Biochemist: The target is a protein tyrosine phosphatase from Schistosoma haematobium: MDEIIPGLWLGPMPFAENISVLKRNGIMSILTLDILPLDCNVFKGFNMKFLYLRDEPSQDLLEILEDALSFIDESIKNNSNILVHCAMGVSRSASVVIAYLMRRNHLSYEEAYNIVSTKRSIL

The starting nanobody, numbered sequentially, is: QVQLQESGGGLVQAGGSLRLSCAASGSISSLLYVGWYRQAPGKEREQVAGIFFTGLTRYADSVKGRFTISRDNDTVYLQMNSLKPEDTAVYYCAAATPGGISPRGRPDYWGQGTQVTVSS

Predicted starting complex, target first:
Amino acid sequence: MDEIIPGLWLGPMPFAENISVLKRNGIMSILTLDILPLDCNVFKGFNMKFLYLRDEPSQDLLEILEDALSFIDESIKNNSNILVHCAMGVSRSASVVIAYLMRRNHLSYEEAYNIVSTKRSIL
Amino acid sequence: QVQLQESGGGLVQAGGSLRLSCAASGSISSLLYVGWYRQAPGKEREQVAGIFFTGLTRYADSVKGRFTISRDNDTVYLQMNSLKPEDTAVYYCAAATPGGISPRGRPDYWGQGTQVTVSS
Repeated sequence: MDEIIPGLWLGPMPFAENISVLKRNGIMSILTLDILPLDCNVFKGFNMKFLYLRDEPSQDLLEILEDALSFIDESIKNNSNILVHCAMGVSRSASVVIAYLMRRNHLSYEEAYNIVSTKRSIL
Repeated sequence: QVQLQESGGGLVQAGGSLRLSCAASGSISSLLYVGWYRQAPGKEREQVAGIFFTGLTRYADSVKGRFTISRDNDTVYLQMNSLKPEDTAVYYCAAATPGGISPRGRPDYWGQGTQVTVSS
């Protein structure tokens, strides 16, 4: 997982063995963009949000963006570092982080994409 | 704030083609979504096609394979092929910005519309 801007992390789905790494990086919030939520018993103590999002053209990304961006913004404002992820950890979660940067920093898509692509080790 | 201006509507015979354009006051790459919607007389406004900031496109089932959405820096296009009389409607361009998204993901900004009439 990669820190895109201070406090905002992008990565694949975390497992129980990743909890120590999450806490070590100050991550106390998790946004899950997937067909299934994380197990709340495994990730007890995290501020978690689940938004249902299939990887299909018919899925309306626009329907979930306000909820996603508000959760990211609230986490950052409360000094809680946040992980944004989906099952395989790239296209869907990256799209939400790009949209957040476009809102927060008044960036074009290309500018926000370049920030994310520079910090991500995965194409 | 974004301004949208549609053009390219008109009268065409069934089986014909039209290309609609939606000019945005700024760069399309600064928008989260641009879509084409239509409203026939006595019917509700329906989504026809849309393009997200990622380049992902979507289409209503009634137009798949006949309509194609595309974009350049400041303009979104709807290429309409194999037109049918049931495609007759006012076509609207609409956009969502990063600054705010309406409840349920509806676009906040709308053009004034352009009439498309398909004669049999």

Structural biologist: The structures here are computed, and every effect on binding is judged from a model's view of the interface rather than measured.

Biochemist: What does S29V do in the nanobody's CDR1?

Structural biologist: Predicted binding is much weaker. S29 hydrogen-bonds to target E110 and pairs backbone to backbone with target Y109. The mutant has no reliable placement, perhaps because valine lacks the hydroxyl and branches close to that backbone pairing.

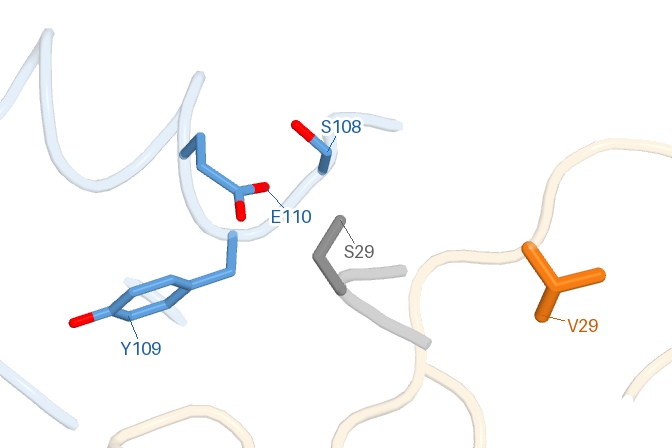
S29V is laid onto the earlier pose near target S108, Y109 and E110, with the old side chain gray, the new one orange and target residues blue. These views use one predicted model apiece and draw its polar contacts as dashes; the text counts only contacts that most of the models share.

Biochemist: And P98W in CDR3?

Structural biologist: Predicted affinity falls sharply. P98 rests against target M102 and R103, with a backbone hydrogen bond to R103. The model cannot settle on a complex with tryptophan, which may be too bulky or lack proline's hold on the loop.

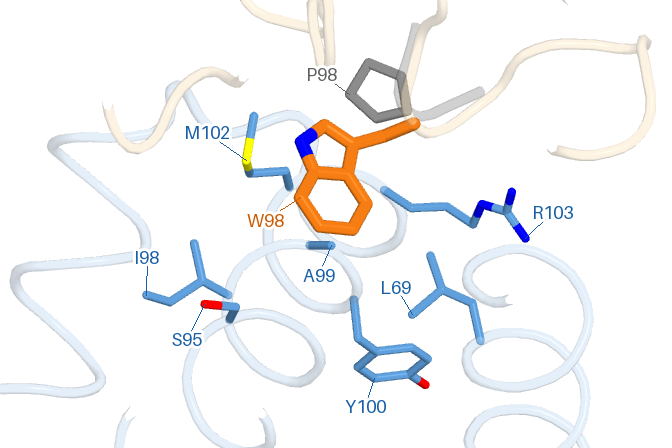
P98W is overlaid on the earlier pose beside target A99, M102 and R103.

Biochemist: What about S30G in CDR1?

Structural biologist: Predicted binding is about the same, so the template stays. Serine and glycine both only graze target M102 and S108, suggesting the hydroxyl adds little. Elsewhere, binder I101 loses contact with target E66 at no evident cost.

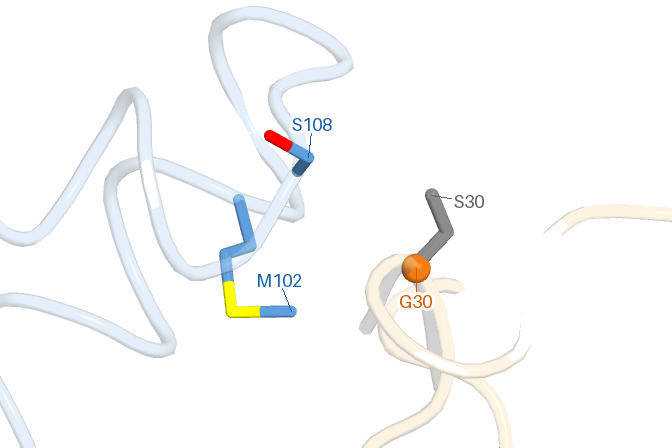
S30G is shown with target M102 and S108.

Biochemist: Suppose R58H in CDR2 comes with I101Y in CDR3?

Structural biologist: That mutant has far weaker predicted binding and an uncertain pose. In the template, R58 forms a salt bridge with target D60, and I101 lies against target L65 and E66. Histidine is shorter and mostly uncharged, while tyrosine needs more room, so either swap could be responsible.

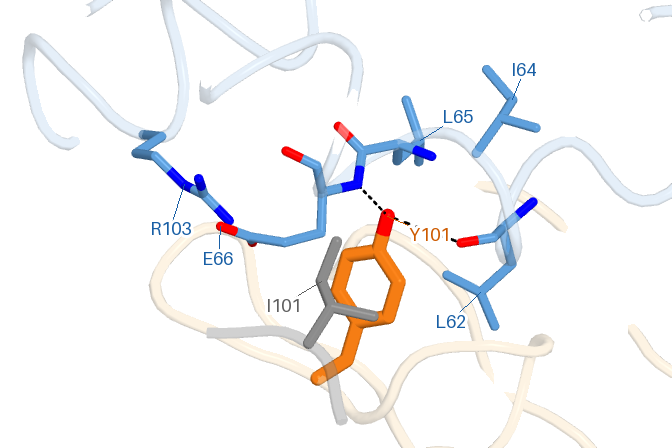
I101Y is shown near target L62, L65, E66 and R103.

Biochemist: How do S30I and the CDR3 swap G105W fare together?

Structural biologist: Predicted affinity falls a long way. S30 sits at the edge of the interface, and G105 just brushes target L62 and E63. Replacing glycine with tryptophan could crowd or reshape CDR3, but no dependable complex emerges, and the swaps cannot be separated.

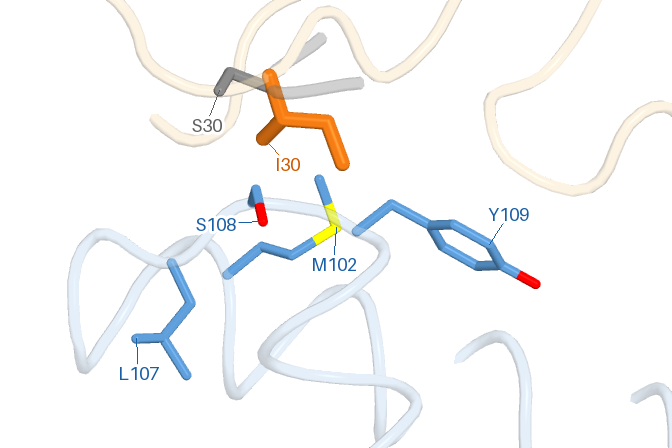
S30I is placed on the earlier pose near target M102, L107, S108 and Y109.

Biochemist: What happens with F52M and R58K, both in CDR2?

Structural biologist: Predicted binding is stronger, and this becomes the template. F52 contacts target L62, whereas M52 reaches both L61 and L62. K58 keeps the positive charge, though here it only skims target S58 and D60. Flexible methionine may fit the leucines better than a rigid ring, but neither swap is tested alone.

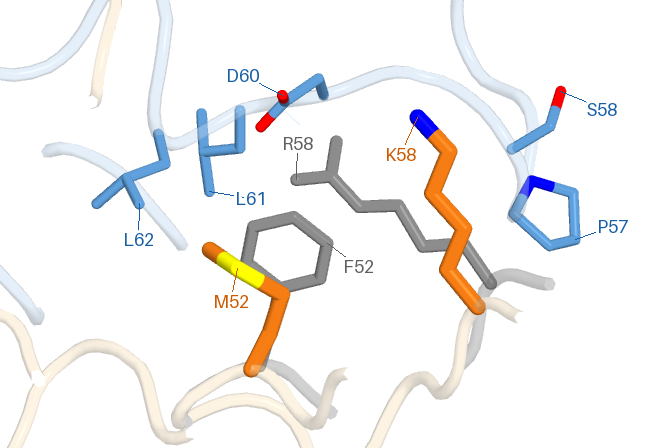
F52M and R58K are shown with target S58, D60, L61 and L62.

Biochemist: And S30Y?

Structural biologist: Predicted affinity rises, so Y30 is carried forward. Where serine hardly meets the target, tyrosine lies against its loop residues L107 and S108. The ring probably covers surface that a small side chain cannot reach.

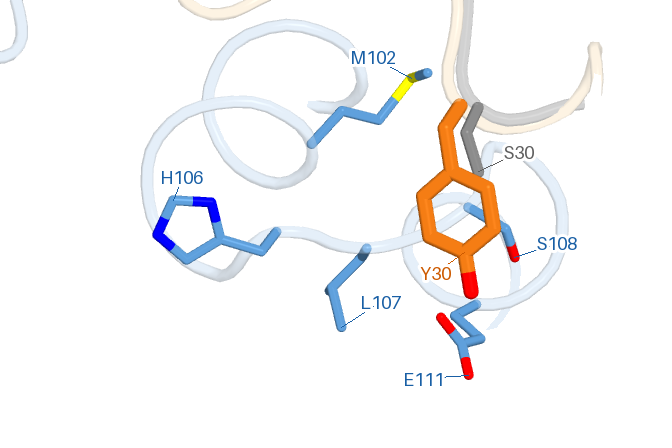
S30Y is shown beside target M102, L107 and S108.

Biochemist: What about L32Q in CDR1 with R104P in CDR3?

Structural biologist: Predicted binding is much weaker, with no trustworthy pose. L32 sits against target A99 and M102, a nonpolar patch that would offer glutamine's amide little. R104 has only a glancing contact with target E63, but proline could distort CDR3. Both may contribute.

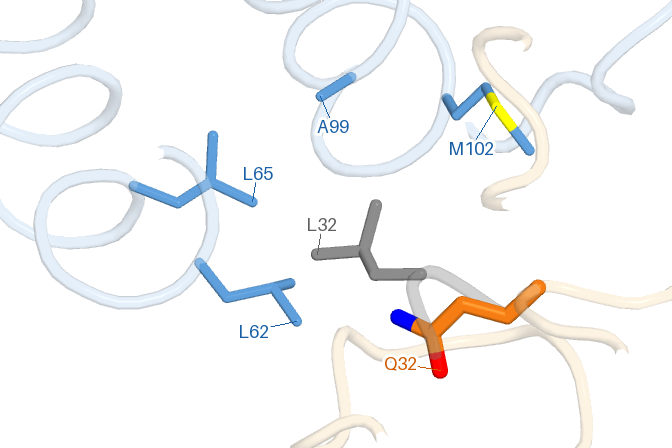
L32Q is shown among target L62, L65, A99 and M102.

Biochemist: And if Y30T is combined with P98W?

Structural biologist: Predicted affinity falls steeply. T30 keeps contact with target S108 but loses L107. W98 spreads over target L65, A99, M102 and R103, without the backbone hydrogen bond. Binder L32 shifts from target A99 and M102 to L62, and binder F53 loses target S95. Tryptophan seems to displace its neighbors, consistent with its earlier result alone, though T30 may add to the loss.

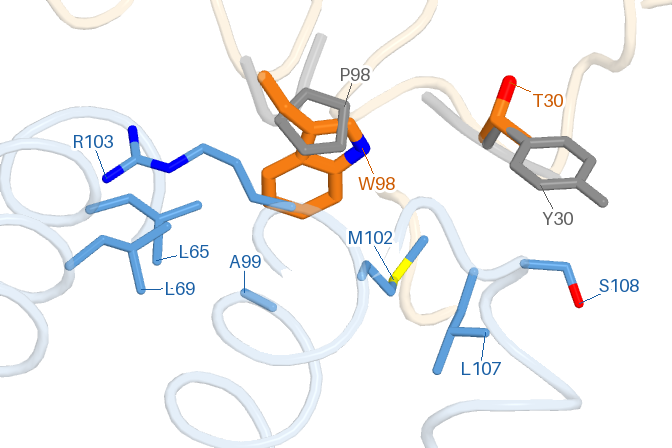
P98W and Y30T are shown with target L65, A99, M102, R103, L107 and S108.

Biochemist: What does L31Q do in CDR1?

Structural biologist: It makes predicted binding far weaker and leaves the placement unresolved. L31 scarcely reaches target M102, so the contacts don't explain this. The leucine might support the loop's shape.

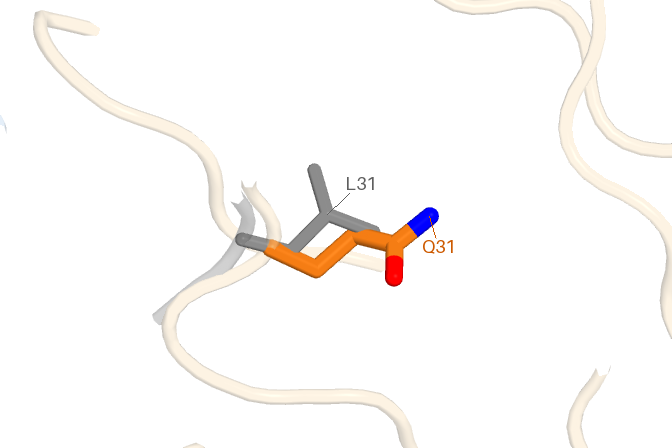
L31Q is laid onto the earlier pose, with no target residue close enough to draw.

Biochemist: How about T57E in CDR2 with G100A in CDR3?

Structural biologist: Predicted affinity rises, and both swaps join the template. Position 57 makes no persistent target contact as either residue, and A100 adds only a light touch on target R103. Alanine might stiffen CDR3, but the contacts explain little, and neither swap can claim the credit.

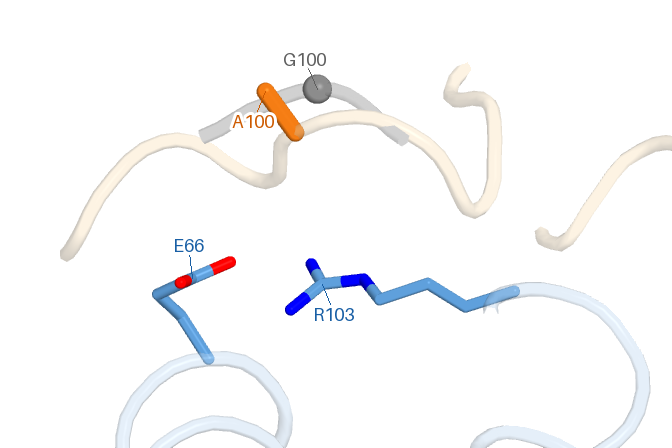
G100A is shown near target E66 and R103.

Biochemist: What comes of Y30N with K58R?

Structural biologist: Predicted binding is weaker. N30 only brushes target M102, L107 and S108, giving up tyrosine's packing. K58 forms a salt bridge with target D60 in the current template, while R58 simply rests against it. Either loss could matter, although arginine does make that bridge in the starting design.

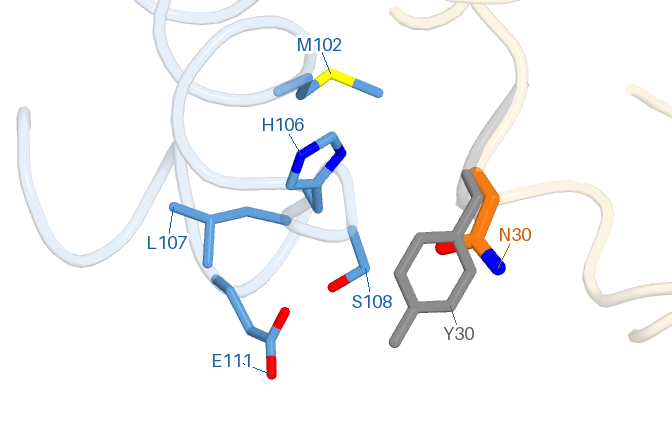
Y30N is shown beside target M102, L107 and S108.

Biochemist: And Y33D in CDR1?

Structural biologist: There is a large fall in predicted affinity, and the model finds no convincing complex. Y33 leans on target L62. Aspartate probably removes that packing while setting a charge beside a hydrophobic side chain.

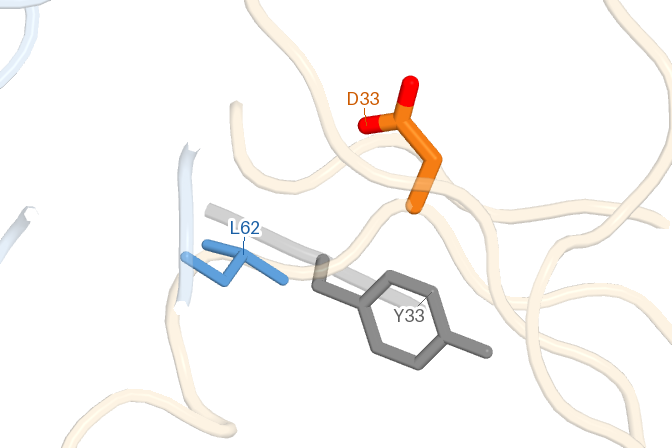
Y33D is shown next to target L62.

Biochemist: What about F53A and L56I in CDR2?

Structural biologist: Predicted binding is far weaker, and the pose is unreliable. F53 nestles among target L61, L65, S95, I98, A99, M102 and Y109, while L56 lies on target P57. Alanine would leave that largely hydrophobic pocket empty, making it the likelier cause, though isoleucine's effect isn't isolated.

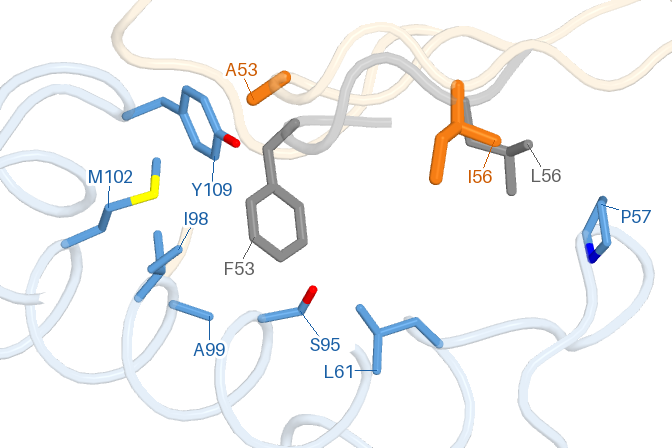
F53A and L56I are overlaid on the earlier pose with target P57, L61, I98, M102 and Y109.

Biochemist: And L56Y together with I101H?

Structural biologist: Predicted affinity is essentially unchanged, so the template is kept. Y56 retains target P57 and adds S58, while H101 gives up the contacts with target L65 and E66. Binder L32 picks up L65. Gains may offset losses, or both positions may be fairly tolerant.

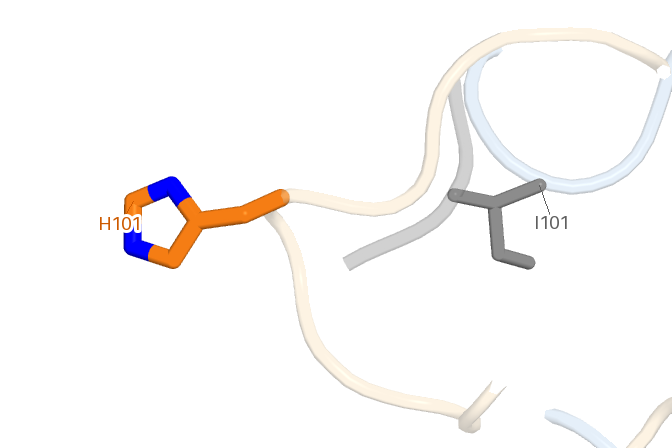
I101H is shown with the old binder laid onto the new pose and no target residue close enough to draw.

Biochemist: What does L32P do?

Structural biologist: Predicted affinity falls heavily, with no credible placement. In this template L32 presses against target M102. Proline has less reach and constrains the backbone, so it could both lose that contact and bend CDR1.

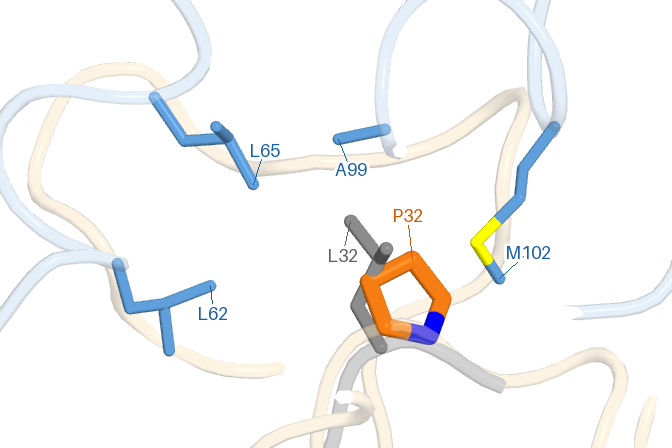
L32P is shown among target L62, L65, A99 and M102.

Biochemist: And A100V?

Structural biologist: Predicted binding holds about level, and alanine stays. Both residues merely graze target R103, so the extra bulk appears to find nothing useful.

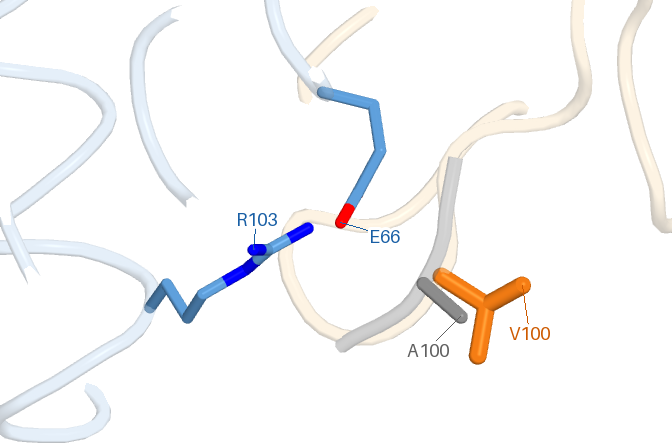
A100V is shown near target E66 and R103.

Biochemist: Which design comes out best overall?

Structural biologist: The template carrying S30Y, F52M, T57E, R58K and G100A. Its modelled interface is confident, and its predicted binding is much stronger than the starting design's. Its sequence is: QVQLQESGGGLVQAGGSLRLSCAASGSISYLLYVGWYRQAPGKEREQVAGIMFTGLEKYADSVKGRFTISRDNDTVYLQMNSLKPEDTAVYYCAAATPGAISPRGRPDYWGQGTQVTVSS

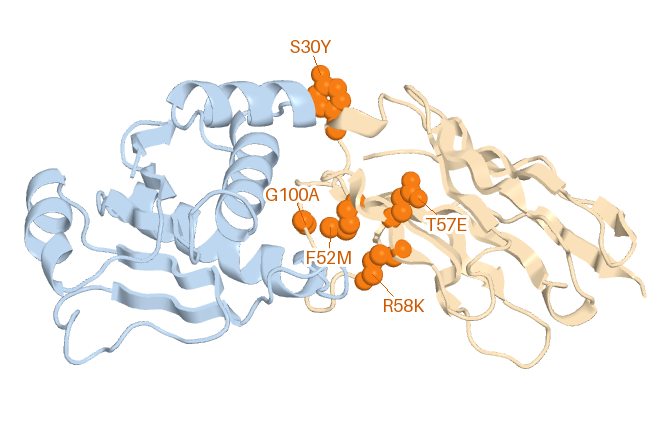
The final complex has the target in pale blue, the binder in pale orange and the side chains that differ from the start as orange spheres.

Biochemist: So what does this target want from a binder?

Structural biologist: The predictions favor hydrophobic packing on its helices: an aromatic F53 in the pocket around target L61, I98 and Y109, L32 on target M102, and Y33 and M52 on target L62. Around that core, they favor a small polar S29 bonding to target Y109 and E110, a tyrosine at 30 covering target L107 and S108, a positive K58 near target D60, and a compact P98 against target M102 and R103.

Binder positions 56, 100 and 101 appear to allow some variation. The predictions argue against valine at 29, glutamine at 31, proline at 32, aspartate at 33 and tryptophan at 98. Shrinking F53 or making L32 polar also looks unfavorable, though that evidence comes only from paired swaps.